The target is an antibiotic biosynthesis monooxygenase from Pseudomonas: MMTETSDSSGSTVVTEAVSIIEVQLQNEASLSCASRLSSLATTLRASPGCITYQALRSQTKRALWILAGFWESRQAMERHFGHPALSELISLLGPDSVNKVSASAFTPSGR

The starting design is a 64-residue minibinder: NVESYFSVFLKMVKRARKADSPEKKKIKKEMKEKVEELRKLEGEENAPEIKFLIFLFESFIKEL

Predicted starting complex, target first:
Amino acid sequence: MMTETSDSSGSTVVTEAVSIIEVQLQNEASLSCASRLSSLATTLRASPGCITYQALRSQTKRALWILAGFWESRQAMERHFGHPALSELISLLGPDSVNKVSASAFTPSGR
Amino acid sequence: NVESYFSVFLKMVKRARKADSPEKKKIKKEMKEKVEELRKLEGEENAPEIKFLIFLFESFIKEL
């Protein structure tokens, strides 16, 4: 029985686009905010053309989170900005819980 | 620029969530006007960011 390691060596997925959604919380995030951002990332990871999607907490800036998506194509990345699950960000926008939200799109260097 | 629109969106959301019903209707109209502004800016530059902004505004409008 061949191991799953041969699958990783025989399939090359190239990142063609990266999306960053930045969320700055007012205070150090409650456990519910962290859990909700992680669950959102898991849902978005199933999107067509998604290589990986993660909710990341800044180690240097207080209460700063990034939703980082890595995509097989620019079109897949752009399409996900309309994904219904992103409405979860709206419910996170309580009166005093979020100070800033933004999004950015990137391509690999040399392309 | 596009970053300022994200700040505007957030300020309008916070204002709407504290507002009574007549003020919510006023804010909803203001948000729809921002969506129209953003659609005029959907050019070659910042199109993904503007698409996301429109999604955020329209999603919140549905809650109002």

The site lies between a mostly helical stretch of the target, carrying Phe81, Leu86, Leu89, Ile90 and Leu93, and a strand running from Lys100 to Ala105. The binder's first helix lays Phe6 and Leu10 along the strand side. Its third helix sets Phe52 in a hydrophobic pocket that includes target Ile21, with Phe55, Leu56 and Phe60 against the helical side. All structures and outcomes here come from prediction, and none has been measured.

## Trial 1: positions 14, 52 and 63

Carrying K14L+F52Y+E63K, the binder is predicted to attach far less firmly than the starting design, our first reference. The variant has no reliable placement, so its contacts are unknown. Tyrosine may force a hydroxyl into the nonpolar pocket, and leucine cannot reproduce the hydrogen bond from binder Lys14 to the backbone of target Val98.

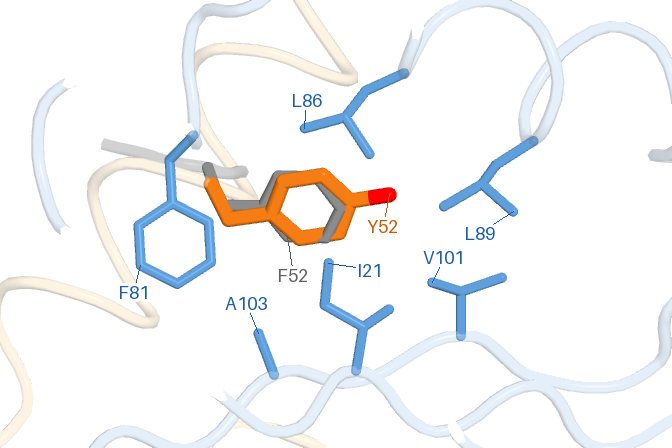
F52Y, with the old side chain gray, the new one orange, and target residues including Ile21, Phe81 and Leu89 blue. Only one of the repeated predictions is pictured each time, with dashes for its possible hydrogen bonds; the text follows the consensus of the predictions, so the two can differ.

## Trial 2: positions 3, 13 and 55

The E3D+V13Y+F55N complex is modelled as much looser than the reference. Binder Asp3 keeps the salt bridge to target Lys100, but Asn55 trades broad packing between target Gly82 and Ser87 for a hydrogen bond to the Phe81 backbone. Binder Tyr13 meets target Pro95 where valine met Leu93. The binder shifts, and its Phe9 leaves target Ile90 and Leu93, suggesting a wider loss of hydrophobic contact.

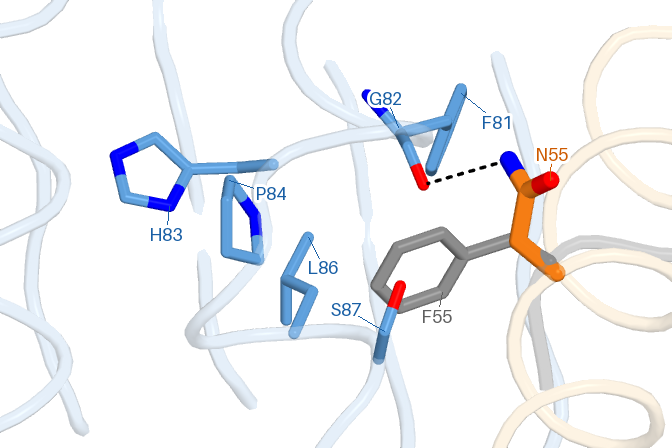
F55N beside target Phe81, Gly82, Pro84 and Leu86.

## Trial 3: positions 52 and 55

After F52I+F55I, the binder is expected to bind far more loosely. Binder Ile52 still reaches target Ile21 and Phe81, but not Leu86, Leu89 or Ala103, and Ile55 gives up target His83. Together, the shorter, beta-branched side chains probably fit this surface less well than the rings.

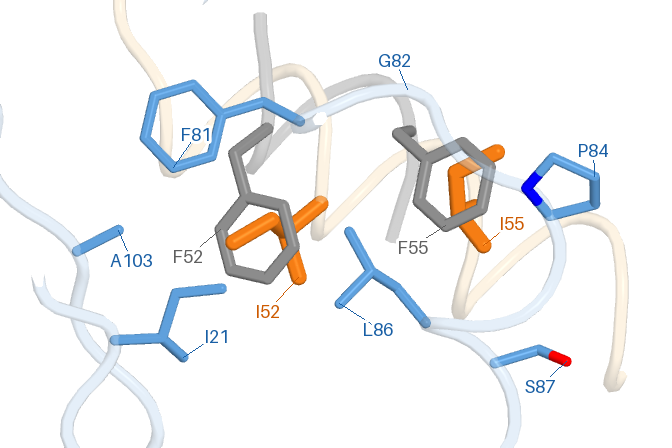
F52I and F55I with target Ile21, Phe81, Leu86 and Ala103.

## Trial 4: positions 10, 14 and 52

With L10R+K14I+F52E, predicted engagement of the target wanes sharply, and no dependable complex emerges. In the reference, binder Leu10 lies against target Leu93 and Val98 through Lys100, while Phe52 occupies the pocket. Charging both positions is presumably costly, since buried charges must shed their water.

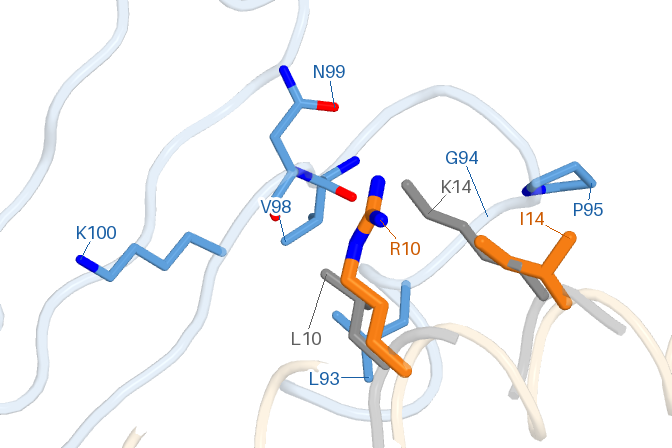
L10R and K14I, laid onto the reference pose, near target Leu93, Val98 and Lys100.

## Trial 5: positions 3, 52 and 60

In the E3N+F52M+F60S variant, the computed interaction is greatly weakened. The changes remove the charge paired with target Lys100, the ring in the pocket and a ring on target Ile90. The new pose is too uncertain to suggest which loss matters most.

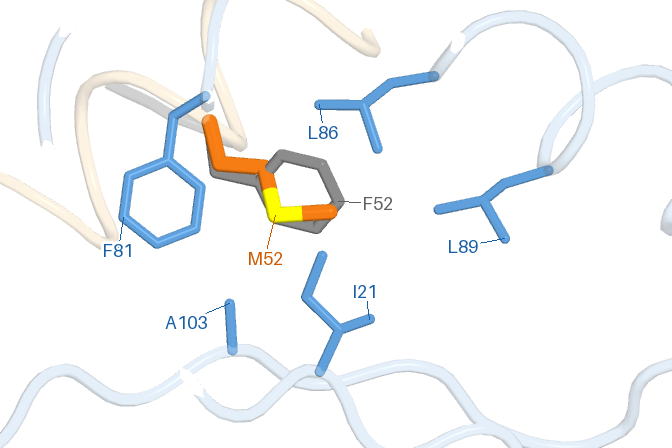
F52M among target Ile21, Phe81, Leu86, Leu89 and Ala103.

## Trial 6: positions 55 and 63

F55Y+E63I in the third helix is predicted to disfavor binding. Binder Tyr55 hydrogen-bonds to the backbone of target Pro84 and Ser87, while position 63 still only grazes Ile90. Elsewhere, binder Arg17 and Phe60 lose target Ile90, and Val13 loses target Leu93, which may outweigh the new bonds.

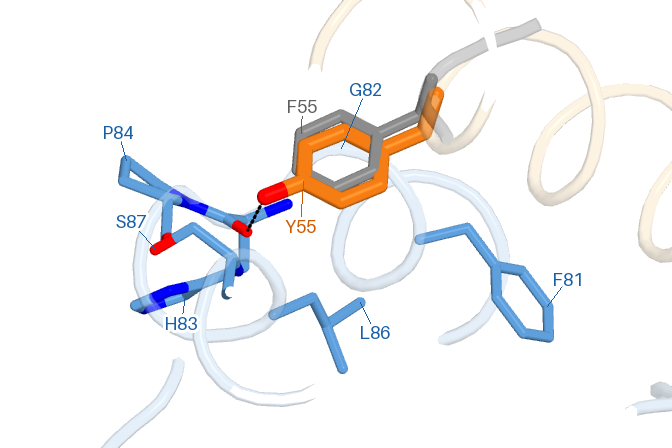
F55Y beside target Phe81, Pro84, Leu86 and Ser87.

## Trial 7: positions 7 and 49

Carrying S7D+E49A, the binder is predicted to attach more firmly, and this variant becomes the reference. Position 7 has no lasting target contact before or after. Glu49 lay against target Ser104, whereas Ala49 just brushes Ala103. Binder Lys51 gains target Glu78 and Phe52 gains target Val101, although binder Lys14 and Arg17 lose their hydrogen bonds to the target backbone. Trimming the glutamate may let the third helix settle, but neither change is tested alone.

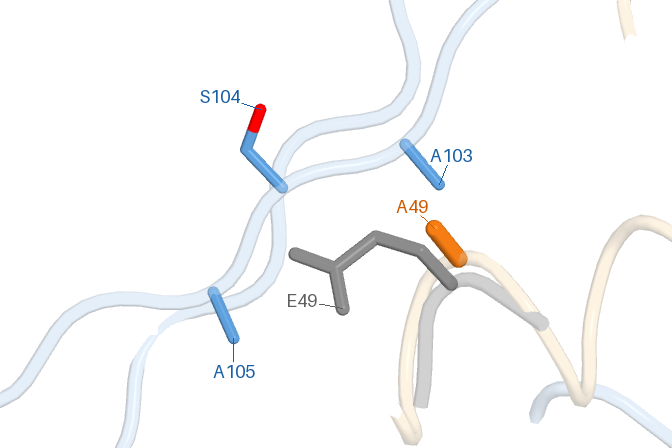
E49A opposite target Ala103, Ser104 and Ala105.

## Trial 8: positions 49 and 56

The A49S+L56F complex is computed to be far looser than the new reference, with no trustworthy arrangement of the partners. Binder Leu56 already rests on target Ile90, so a ring may crowd that spot. Ser49 also puts a hydroxyl where alanine skimmed target Ala103.

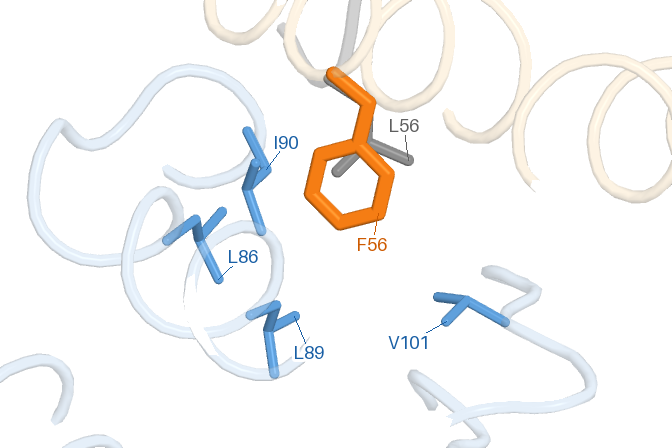
L56F near target Leu86, Leu89, Ile90 and Val101.

## Trial 9: positions 10, 17 and 44

After L10I+R17M+E44V, the binder is expected to bind more loosely. Binder Ile10 retains target Val101 but loses Val98 and Lys100, and Met17 meets target Leu93 and Gly94 instead of Pro95. Val44 removes a salt bridge from the binder's loop to target Arg74. Either that or the reduced packing at position 10 could be responsible.

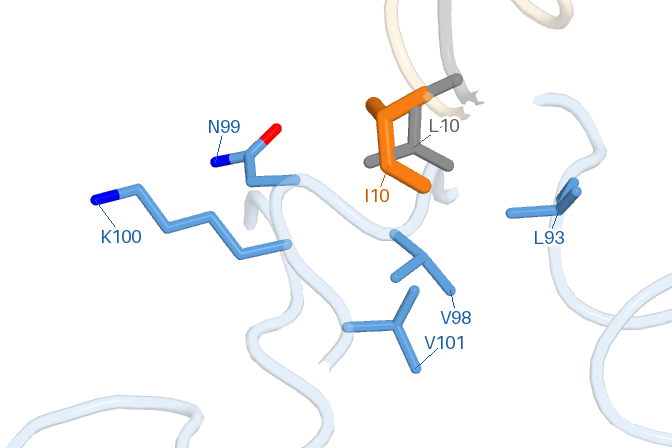
L10I beside target Val98, Lys100 and Val101.

## Trial 10: positions 10, 17 and 63

With L10R+R17H+E63R, modelled engagement of the target wanes. Binder Arg10 exchanges packing on target Val98, Lys100 and Val101 for contact with Asn99, including a backbone hydrogen bond. Binder His17 stays on target Pro95, and Arg63 hydrogen-bonds to target Ser87 and Ser91. These polar gains apparently do not replace the leucine's nonpolar fit.

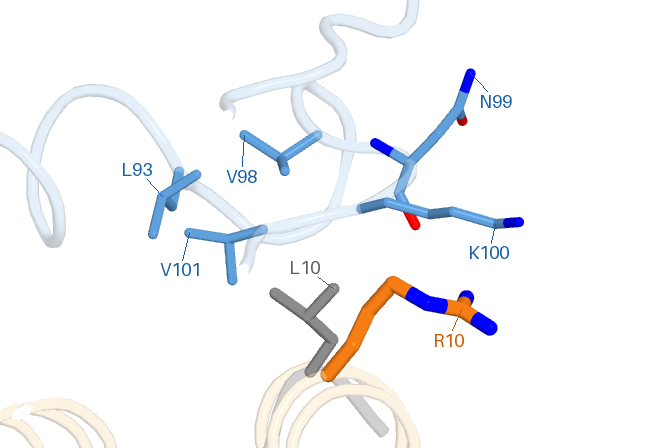
L10R beside target Val98, Asn99, Lys100 and Val101.

## Trial 11: positions 6, 10 and 51

In the F6M+L10Q+K51A variant, the predicted interaction is severely weakened, and the binder cannot be placed with confidence. In the reference, its Phe6 and Leu10 cover much of the target from Val98 to Ala103, while Lys51 touches target Glu78. Disturbing both helices at once plausibly leaves too little to hold the pose.

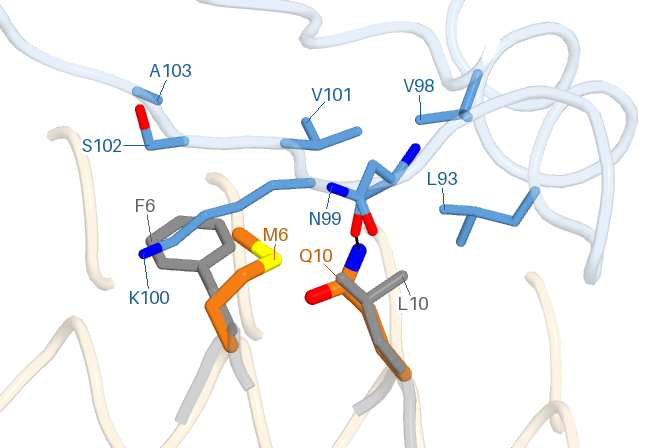
L10Q and F6M along target Val98 through Ala103.

## Trial 12: positions 17, 48 and 55

R17Y+P48M+F55Y is computed to disfavor binding. Binder Tyr17 keeps target Pro95, and Met48 swaps target Met77 for Ala103 and Ser104. Binder Tyr55 gains target Phe81 but leaves Leu86 and Ser87. Although the first helix adds contacts, Lys51 loses target Glu78 and Phe52 loses target Leu89 and Val101, suggesting a less well seated third helix.

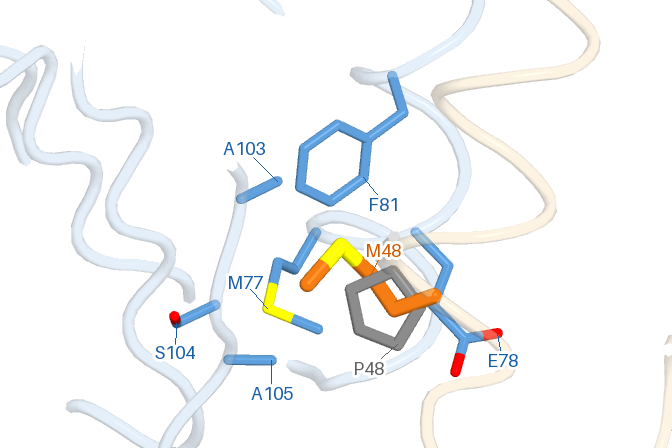
P48M with target Met77, Phe81 and Ala103 through Ala105.

## Trial 13: positions 47 and 51

Carrying A47L+K51R, the binder is predicted to attach less firmly. Leu47, like alanine, hardly reaches target Glu78. Arg51 only skims target Glu78 and Phe81, whereas lysine lay against Glu78, and binder Phe52 loses target Val101. Keeping the positive charge seems insufficient when this edge becomes bulkier.

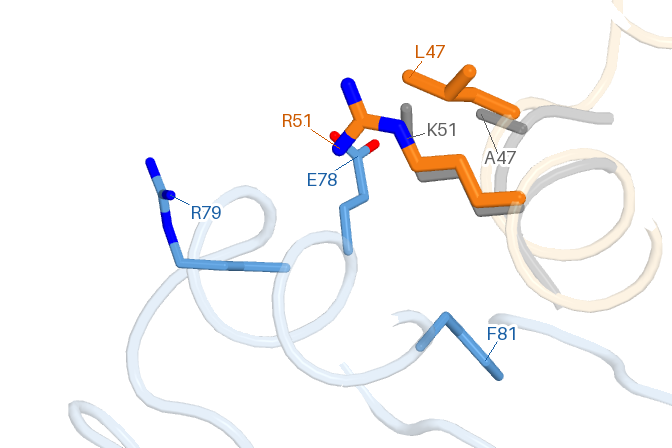
K51R and A47L facing target Glu78, Arg79 and Phe81.

## Trial 14: positions 39, 52 and 59

The R39E+F52L+S59T complex is predicted to hold together more tightly, so these changes join S7D+E49A in the reference. Binder Leu52 keeps target Ile21, Phe81 and Ala103 while giving up Leu89 and Val101. Thr59 rests on target Ile90 as serine did, with an extra methyl group, and position 39 stays out of regular contact. Binder Leu10 also loses Val101, so the contacts do not readily explain the gain. They do suggest that the pocket needs no aromatic ring.

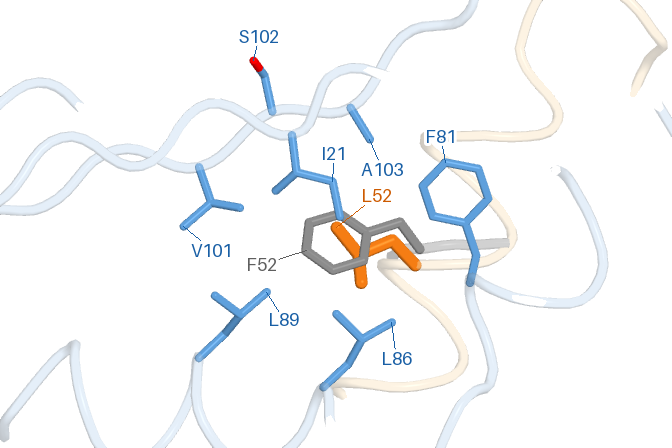
F52L among target Ile21, Phe81, Leu89, Val101 and Ala103.

## Trial 15: positions 17 and 49

After R17F+A49M, the binder is expected to bind about as before, and the reference is kept. Phe17 loses the arginine's glancing contacts with target Ile90, Gly94 and Pro95, while Met49 lies against target Ser102 and Ala103. Binder Phe6 changes partners along the strand, and Leu52 loses target Ile21. Gains and losses may simply cancel.

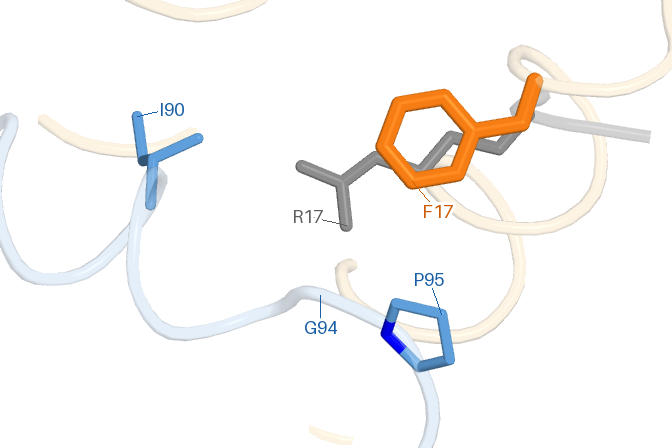
R17F near target Ile90, Gly94 and Pro95.

## Trial 16: positions 21 and 51

With S21K+K51D, predicted engagement of the target declines. Binder position 21 remains off the interface, while Asp51 touches target Phe81 instead of Glu78. The salt bridge from binder Glu44 to target Arg74 also disappears. Repulsion between the new aspartate and Glu78 is a reasonable explanation.

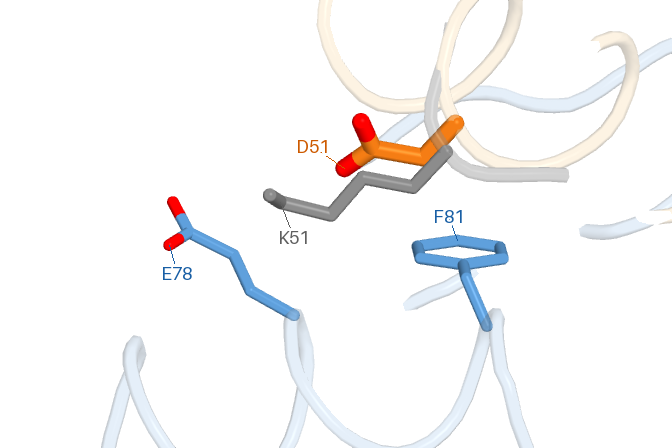
K51D beside target Glu78 and Phe81.

## Trial 17: positions 3, 6 and 49

In the E3M+F6M+A49I variant, the modelled interaction is greatly weakened. Position 3 remains marginal, Met6 keeps target Val101 but loses Ser102, and Ile49 presses on target Ala103. Binder Glu44 again loses its salt bridge to target Arg74. Losing the flat Phe6 ring against the strand may matter most, though the changes are not separated.

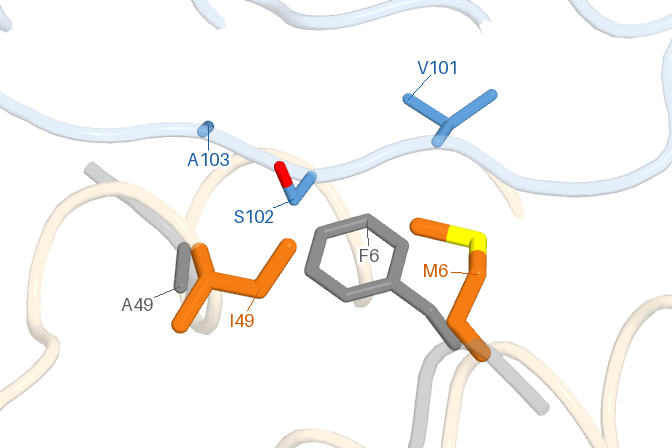
F6M and A49I against target Val101, Ser102 and Ala103.

## What the target wants

The best design comes from trial 14, carries S7D+R39E+E49A+F52L+S59T, and is predicted to bind more tightly than the start: NVESYFDVFLKMVKRARKADSPEKKKIKKEMKEKVEELEKLEGEENAPAIKLLIFLFETFIKEL

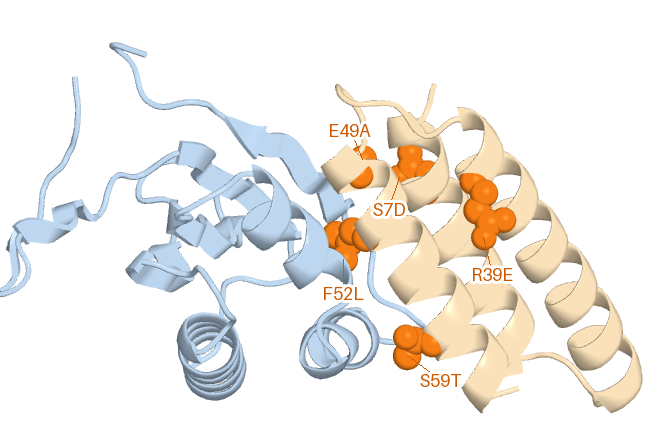
The final complex, with the target pale blue, the binder pale orange and the changed side chains as orange spheres.

The predictions favor a hydrophobic face built from two helices. On the first, binder Phe6 covers target Val101 and Ser102, Phe9 meets target Ile90 and Leu93, and Leu10 spans target Leu93 and Lys100. On the third, binder Pro48 sits between target Phe81 and the strand, Leu52 occupies the pocket, and Phe55 spreads between target Gly82 and Ser87. Binder Leu56, Thr59 and Phe60 gather around target Ile90. At the rim, complementary charges are favored, with binder Glu44 opposite target Arg74 and binder Lys51 opposite target Glu78.

The preferred side chains are phenylalanine at binder positions 6 and 55, leucine at 10 and 56, and leucine or phenylalanine at 52, while 17 and 49 allow some latitude. The predictions argue against polar or charged groups at 10 and 52, an acid at 51, and tyrosine or asparagine at 55. Shape appears to matter alongside hydrophobicity, since variants with isoleucine at 10, 52 or 55, or methionine at 6 or 52, also fare worse. Every trial combines changes, so each of these preferences remains an inference.